# Nanobody design against a Chitinophagaceae Hpt domain-containing protein

The target was an Hpt domain-containing protein from a Chitinophagaceae bacterium.

Target sequence: MSEDLIDYSFLEELSGGAPQYKYDILGIFLDTMNEGLHNLANHITSDDFEAIEKQAHALKSPSGIVKVKGMHEIFQKIEHLGRERTGKEEIMQLFAEVQSTYQAAKPILEEERAKNEKLLDKEE

Starting nanobody, numbered sequentially along the chain: QVQLQESGGGLVQPGGSLRLSCIASGRTSSILATGWFRQVPGKERTFVSGILFLGGKIYYVNSVKGRFTISRDRAKNTVYLQMNSLKPEDTAVYYCAAATADESELYWGQGTQVTVSS

Structure prediction before any mutation:
Amino acid sequence: MSEDLIDYSFLEELSGGAPQYKYDILGIFLDTMNEGLHNLANHITSDDFEAIEKQAHALKSPSGIVKVKGMHEIFQKIEHLGRERTGKEEIMQLFAEVQSTYQAAKPILEEERAKNEKLLDKEE
Amino acid sequence: QVQLQESGGGLVQPGGSLRLSCIASGRTSSILATGWFRQVPGKERTFVSGILFLGGKIYYVNSVKGRFTISRDRAKNTVYLQMNSLKPEDTAVYYCAAATADESELYWGQGTQVTVSS
């Protein structure tokens, strides 16, 4: 169930399973999503298509490393629509979908990060 | 697209040193992390060291800490692995790998052989 939502395979390969590396990447992902989704919502409310494009672009990159189902593709679509200065109703639907997905993934990612923190406490 | 080329491998006695280089070309501005992996024949590639460009943090597998140093020359698009106090168990093909903003898979170089033998 949670494995279907989050694919850790790229994170594991990149980090070699190193707990400090995984801890840091997961932290960056969570911080970026928490701040970035808040900002994106504000930009959508303000009809600021340039800011929508820029914010979606910034969220897309970490979504390629920590692969939460569908998030990278949704940010790419929002970025495109922001660049074209069109499709606010579609942007709102895509945002609702990505927000729901992230809220489901967030506690799972936080738990994974905490596991890696505990492994750091046990390092020789 | 990113292309990686390793160099600097060779034959060295135990206790010796080598410096590996990984030169990146192509869309190098999209690189988010670069690292070194190594592979002994018949086994999977394993992580050695990495640089996460977001935040600039550096990572090592425990078996090489204190002996290996990873560094980056941003102007030359080159990442180095300084390998000191080499041991026979460090013998492997060393690969450079890069994670990019645009792809969910690592880019790999072709590898450079490091042989530590008396």

Every structure and outcome here was computed, and none rests on a binding measurement.

## The binder's loops against the target's helices

The first candidate combined Leu32Tyr and Ala33Ser in CDR1 and was predicted to be very harmful. In the starting design, which served as the parent sequence, Leu32 lay against target Ile65 and Ala33 against target Leu14. Both swaps put a hydroxyl near nonpolar surface, but the model could not place the candidate reliably, so the cause remained uncertain.

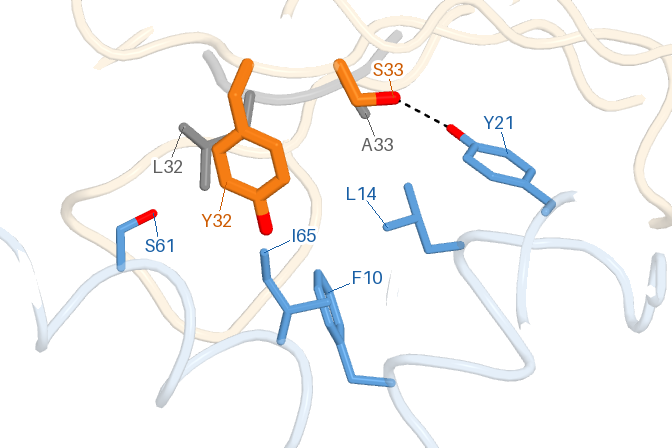
Leu32Tyr and Ala33Ser near target Leu14, Tyr21 and Ile65, with old side chains gray, new ones orange and target residues blue. Here and below, any dashes link polar atoms that lie close in one sampled model; the description keeps to bonds found in a majority of the models.

Tyr59Trp in CDR2 with Glu105Leu in CDR3 was also predicted to be very harmful. Tyr59 had rested on target Gln20, Tyr21 and Asp24 and hydrogen-bonded to Asp24, whereas Glu105 only grazed target Phe10. Tryptophan is larger and lacks the hydroxyl, but no dependable pose emerged to test that explanation.

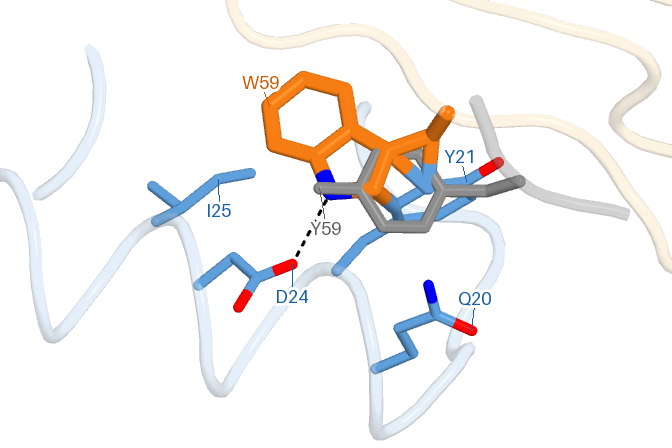
Tyr59Trp beside target Gln20, Tyr21, Asp24 and Ile25.

Pairing Leu32Tyr with Ala101Leu in CDR3 gave another very harmful prediction. Both swaps added bulk, one against target Ile65 and the other where alanine had just reached target Ser61 and His72. Crowding was plausible, although the candidate's placement was too uncertain to show it.

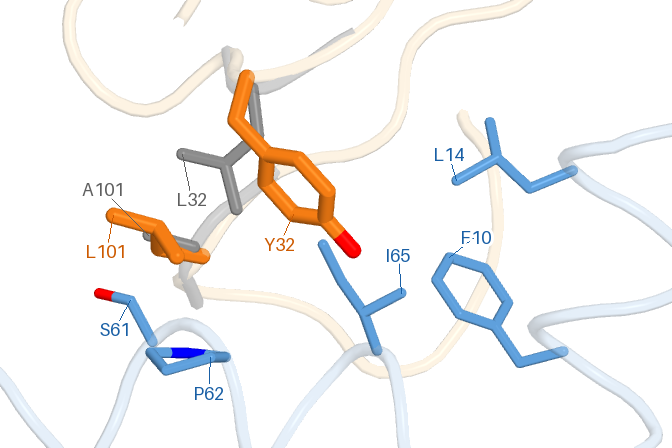
Leu32Tyr and Ala101Leu, laid onto the earlier design's pose, near target Ser61, Pro62 and Ile65.

Leu106Tyr alone was predicted to be very harmful. Leu106, in CDR3, had nestled against target Phe10, Glu13 and Leu14, and with tyrosine no convincing complex formed. A broad, rigid ring may have fitted this site less well than an aliphatic chain.

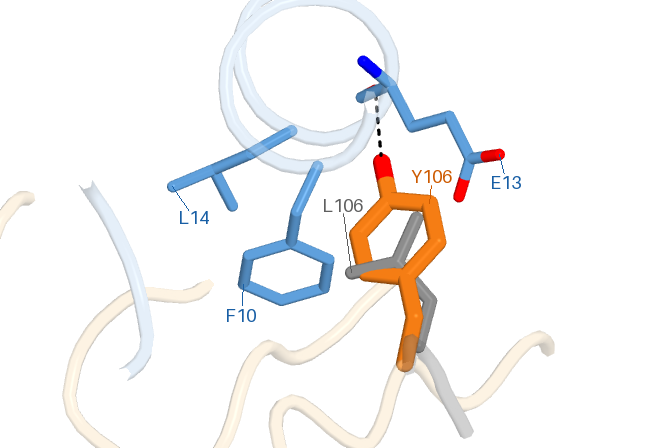
Leu106Tyr beside target Phe10, Glu13 and Leu14.

## The CDR3 periphery and CDR1

Thr100Asp in CDR3 was predicted to be very helpful, and this candidate became the parent sequence. Thr100 had made no consistent target contact, and Asp100 only brushed target Phe10. Nearby, however, binder Ser104 gained a hydrogen bond to the backbone of target Gly64. The aspartate may therefore have acted indirectly, by favoring a loop shape that positioned its neighbors.

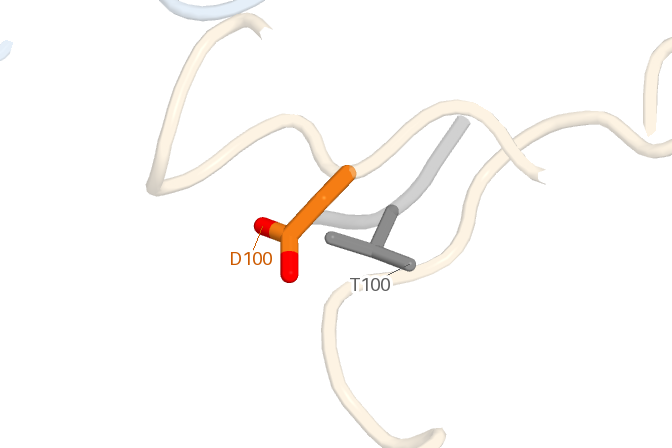
Thr100Asp, with no target residue close enough to be drawn.

The prediction for Leu32Tyr with Glu105Arg was helpful, and both swaps were carried forward. Leu32 had contacted target Ser61 and Ile65, while Tyr32 spanned target Ile25 and Ile65, a nonpolar surface suited to its ring. Position 105 skimmed target Phe10 with either charge. The contacts pointed to tyrosine without isolating it, and its earlier poor showings had involved different partner swaps and no Asp100.

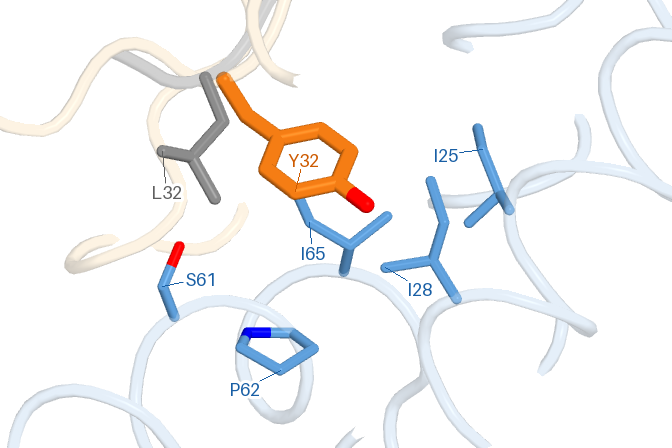
Leu32Tyr among target Ile25, Ile28, Ser61 and Ile65.

## Around target Tyr21 and Asp24

Leu54Phe with Tyr59Asp, both in CDR2, was predicted to be harmless but no improvement, so the parent sequence stayed. Leu54 had pressed against target Ile28, whereas Phe54 made only glancing contact with it and target Ser61. Asp59 kept the tyrosine's neighbors but traded the hydrogen bond to target Asp24 for a nearby like charge. New contacts from binder Tyr32 to target Ser61 and Pro62 may have compensated.

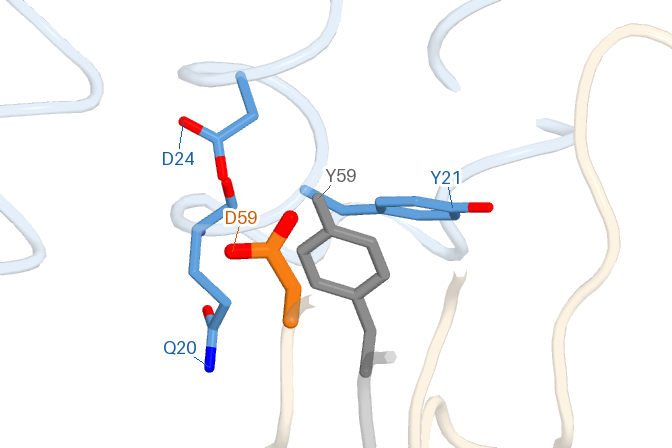
Tyr59Asp beside target Gln20, Tyr21 and Asp24.

Reverting with Tyr32Leu while adding Ala33Ser was predicted to be harmful. Leu32 lost the reach to target Ile25 and returned to target Ser61 and Ile65. Ser33 formed a hydrogen bond with target Tyr21, which alanine had hardly touched, yet the candidate was rejected. This was consistent with a benefit from Tyr32, although a cost from serine could not be excluded.

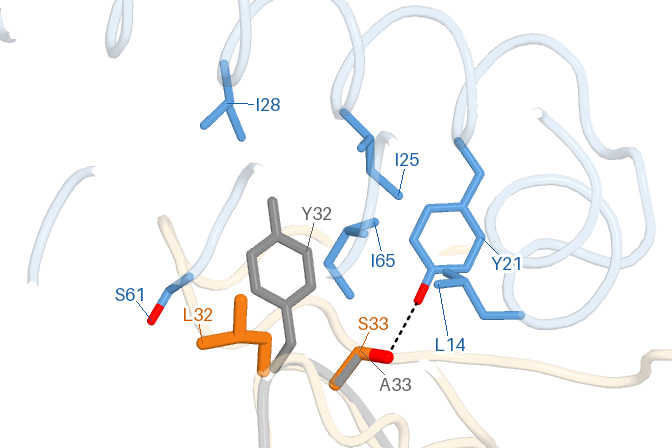
Tyr32Leu and Ala33Ser near target Tyr21, Ile25, Ser61 and Ile65.

Tyr59Asp with Ala99Ser in CDR3 was harmless in the prediction and was not retained. Ser99 preserved alanine's contact with target Leu14, suggesting that another small residue could fit. Asp59 again sat near target Asp24 without the hydrogen bond, which thus appeared dispensable. Elsewhere, binder Phe37 replaced Phe47 against target Ser15, and binder Leu106 lost target Phe10.

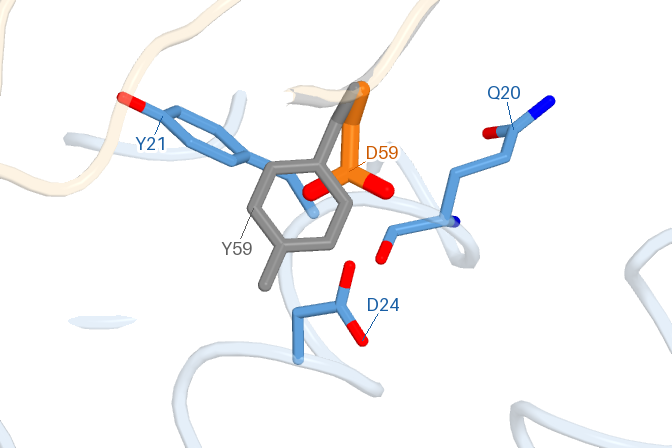
Tyr59Asp near target Gln20, Tyr21 and Asp24, with the old binder laid onto the new pose.

## The Lys67 edge and CDR2

Ser104Arg in CDR3 was predicted to be harmless, leaving the parent sequence unchanged. Ser104 had contacted target Phe10 and Lys67 and hydrogen-bonded to Lys67 and the Gly64 backbone. Arg104 lay along target Gly64, Lys67 and His72, made a backbone hydrogen bond with Lys67 and formed a salt bridge with target Glu73. Repulsion from Lys67 and loss of the Gly64 bond may have offset the gains.

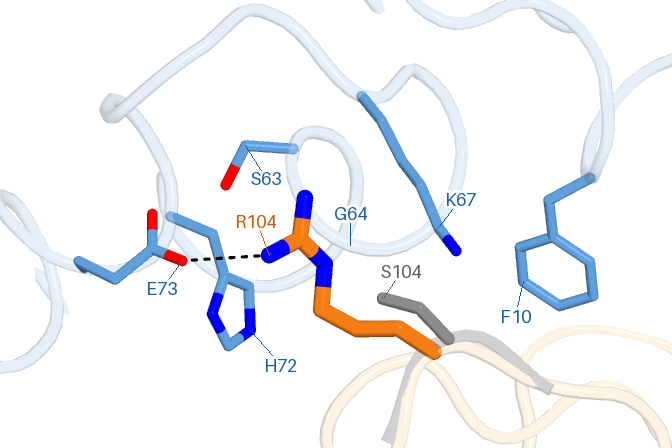
Ser104Arg among target Gly64, Lys67, His72 and Glu73.

A harmful prediction followed for Ile51Lys in CDR2 with Asp100Val. Position 51 remained at the fringe of target Tyr21, and Val100 lost the aspartate's faint contact with target Phe10. Binder Leu52, Ala99 and Ala101 also lost contact with target Ile25, Leu14 and Ser61, respectively. These indirect losses fitted a loop-shaping role for Asp100, though the lysine could have contributed.

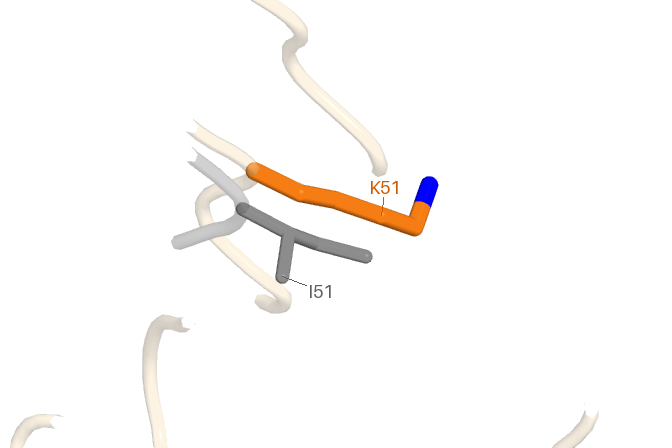
Ile51Lys, with no target residue near enough to be drawn.

The candidate carrying Tyr59Val and Leu106Met was predicted to be harmful. Val59 stayed against target Gln20, Tyr21 and Asp24 but could not hydrogen-bond through its side chain, while Met106 kept leucine's contacts. Since Asp59 had lost the same bond without penalty, that loss alone did not explain the result.

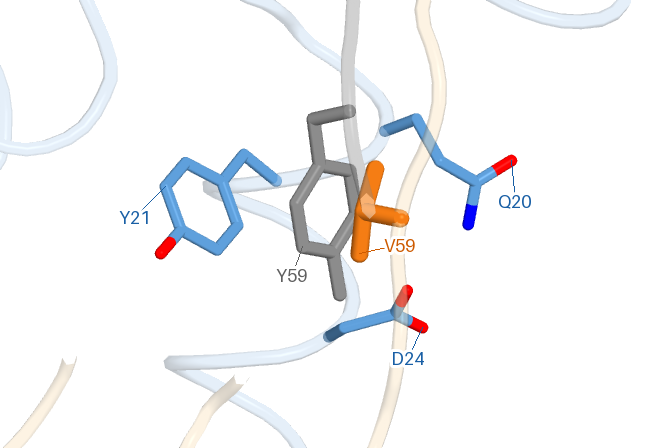
Tyr59Val beside target Gln20, Tyr21 and Asp24.

Together, Leu52Val in CDR2 and Ser104Glu were predicted to be very harmful. Valine shortened a side chain that had covered target Tyr21 and Ile25, and glutamate replaced the serine bonded to target Gly64 and Lys67. An acid might have been expected to suit Lys67, but no trustworthy pose was obtained, and the two effects could not be separated.

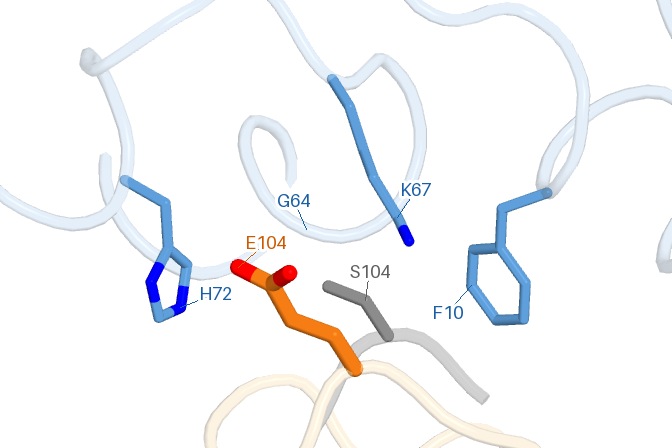
Ser104Glu near target Phe10, Gly64, Lys67 and His72.

Thr34Ile in CDR1 with Ile58Gly in CDR2 was predicted to be helpful, and the pair entered the parent sequence. Neither position contacted the target consistently before or after, so the contacts offered no explanation. Altered packing or backbone freedom within the nanobody was one possibility.

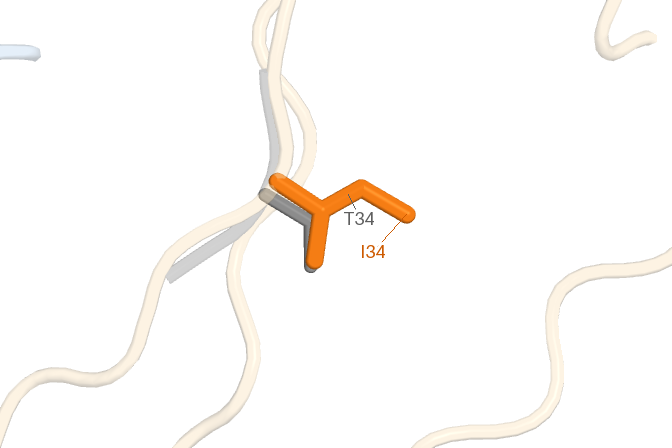
Thr34Ile, with no target residue within drawing range.

## CDR3 around target Phe10 and Leu14

On its own, Ala99Trp was predicted to be very harmful. Alanine had contacted target Leu14, and tryptophan extended this to target Phe10 and Ile65. However, binder Ser104 lost its packing against target Lys67, and binder Leu106 lost target Leu14. Although binder Ala101 gained a backbone hydrogen bond with target His72, the large ring seemed to displace useful neighbors.

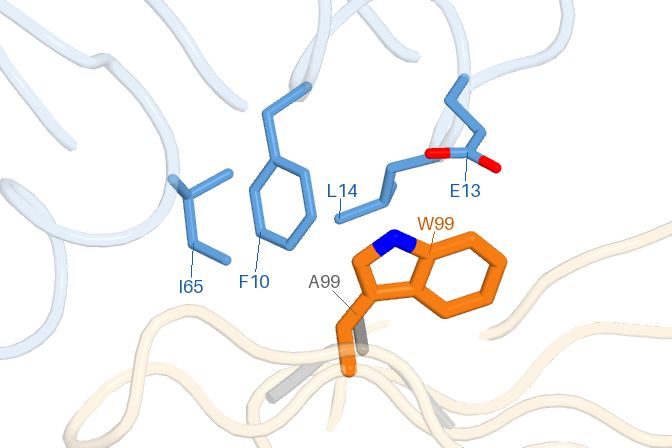
Ala99Trp among target Phe10, Glu13, Leu14 and Ile65.

Leu106Met, now tested alone, was predicted to be harmless and was not adopted. Methionine contacted target Phe10, Glu13 and Leu14 just as leucine had, presumably because it is flexible, nonpolar and similar in size. This made Val59 the likelier liability in the earlier pair, although the parent sequence had since changed.

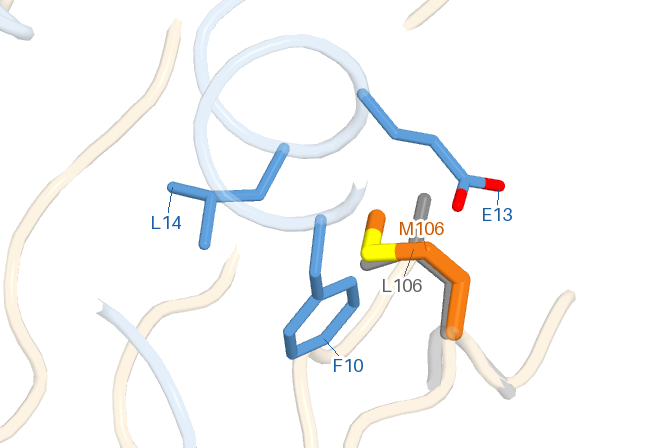
Leu106Met against target Phe10, Glu13 and Leu14.

For Glu103Thr with Arg105Glu in CDR3, the prediction was again harmless, and the parent sequence stood. Position 103 stayed clear of the target, position 105 still grazed target Phe10, and binder Ala101 gained a backbone hydrogen bond with target His72. Tolerance of the charge reversal suggested that Arg105 had mattered less than Tyr32 when they were introduced together.

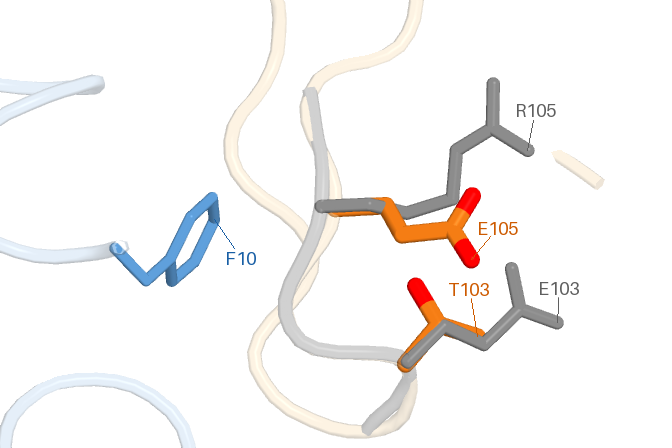
Arg105Glu and Glu103Thr near target Phe10.

Leu52Ile with Ser104Ile was predicted to be harmful and was discarded. Ile52 kept target Tyr21 but lost target Ile25. Ile104 lay against target Phe10, Gly64, Lys67 and His72 without the serine's hydrogen bonds. Either loss could have outweighed the added nonpolar contact.

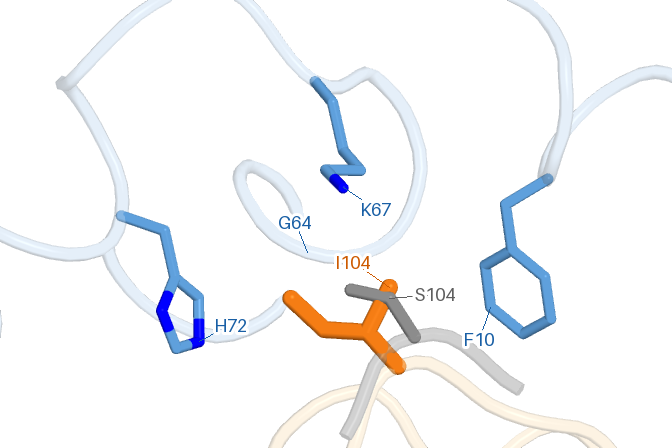
Ser104Ile among target Phe10, Gly64, Lys67 and His72.

## The interface as a whole

The best design carried Leu32Tyr, Thr34Ile, Ile58Gly, Thr100Asp and Glu105Arg. It was predicted to be much better than the start, with a confidently modelled interface.

Final nanobody: QVQLQESGGGLVQPGGSLRLSCIASGRTSSIYAIGWFRQVPGKERTFVSGILFLGGKGYYVNSVKGRFTISRDRAKNTVYLQMNSLKPEDTAVYYCAAADADESRLYWGQGTQVTVSS

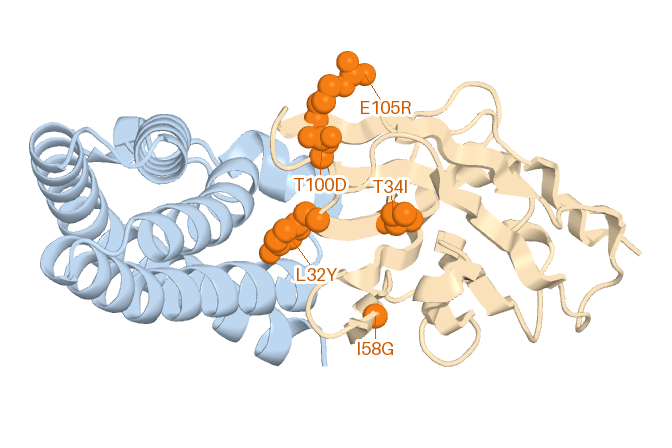
The final complex, with the target pale blue, the binder pale orange and side chains that differ from the start shown as orange spheres.

The predictions favored well-fitted nonpolar contacts over added bulk. Binder position 106 suited leucine or methionine against target Phe10, Glu13 and Leu14, and position 99 suited a small residue beside target Leu14. Binder Tyr32 covered target Ile25 and Ile65, and Leu52 covered target Tyr21 and Ile25. Binder Ala101 against target Ser61 and Ile65, and framework Phe47 against target Ser15, Gly16 and Tyr21, completed this surface.

At the polar edges, the predictions favored binder Ser104, or equally arginine, near target Gly64 and Lys67. Target Asp24 accepted a hydrogen bond from binder Tyr59, where aspartate was also tolerated, and a salt bridge from Lys57, which was never varied. With little or no direct contact, binder Asp100 and the Ile34 and Gly58 pair were also favored.

The clearest swaps to avoid were Ala99Trp and Leu106Tyr. The predictions also argued against valine or tryptophan at binder position 59, valine or isoleucine at 52, and glutamate or isoleucine at 104, though these were tested only in pairs.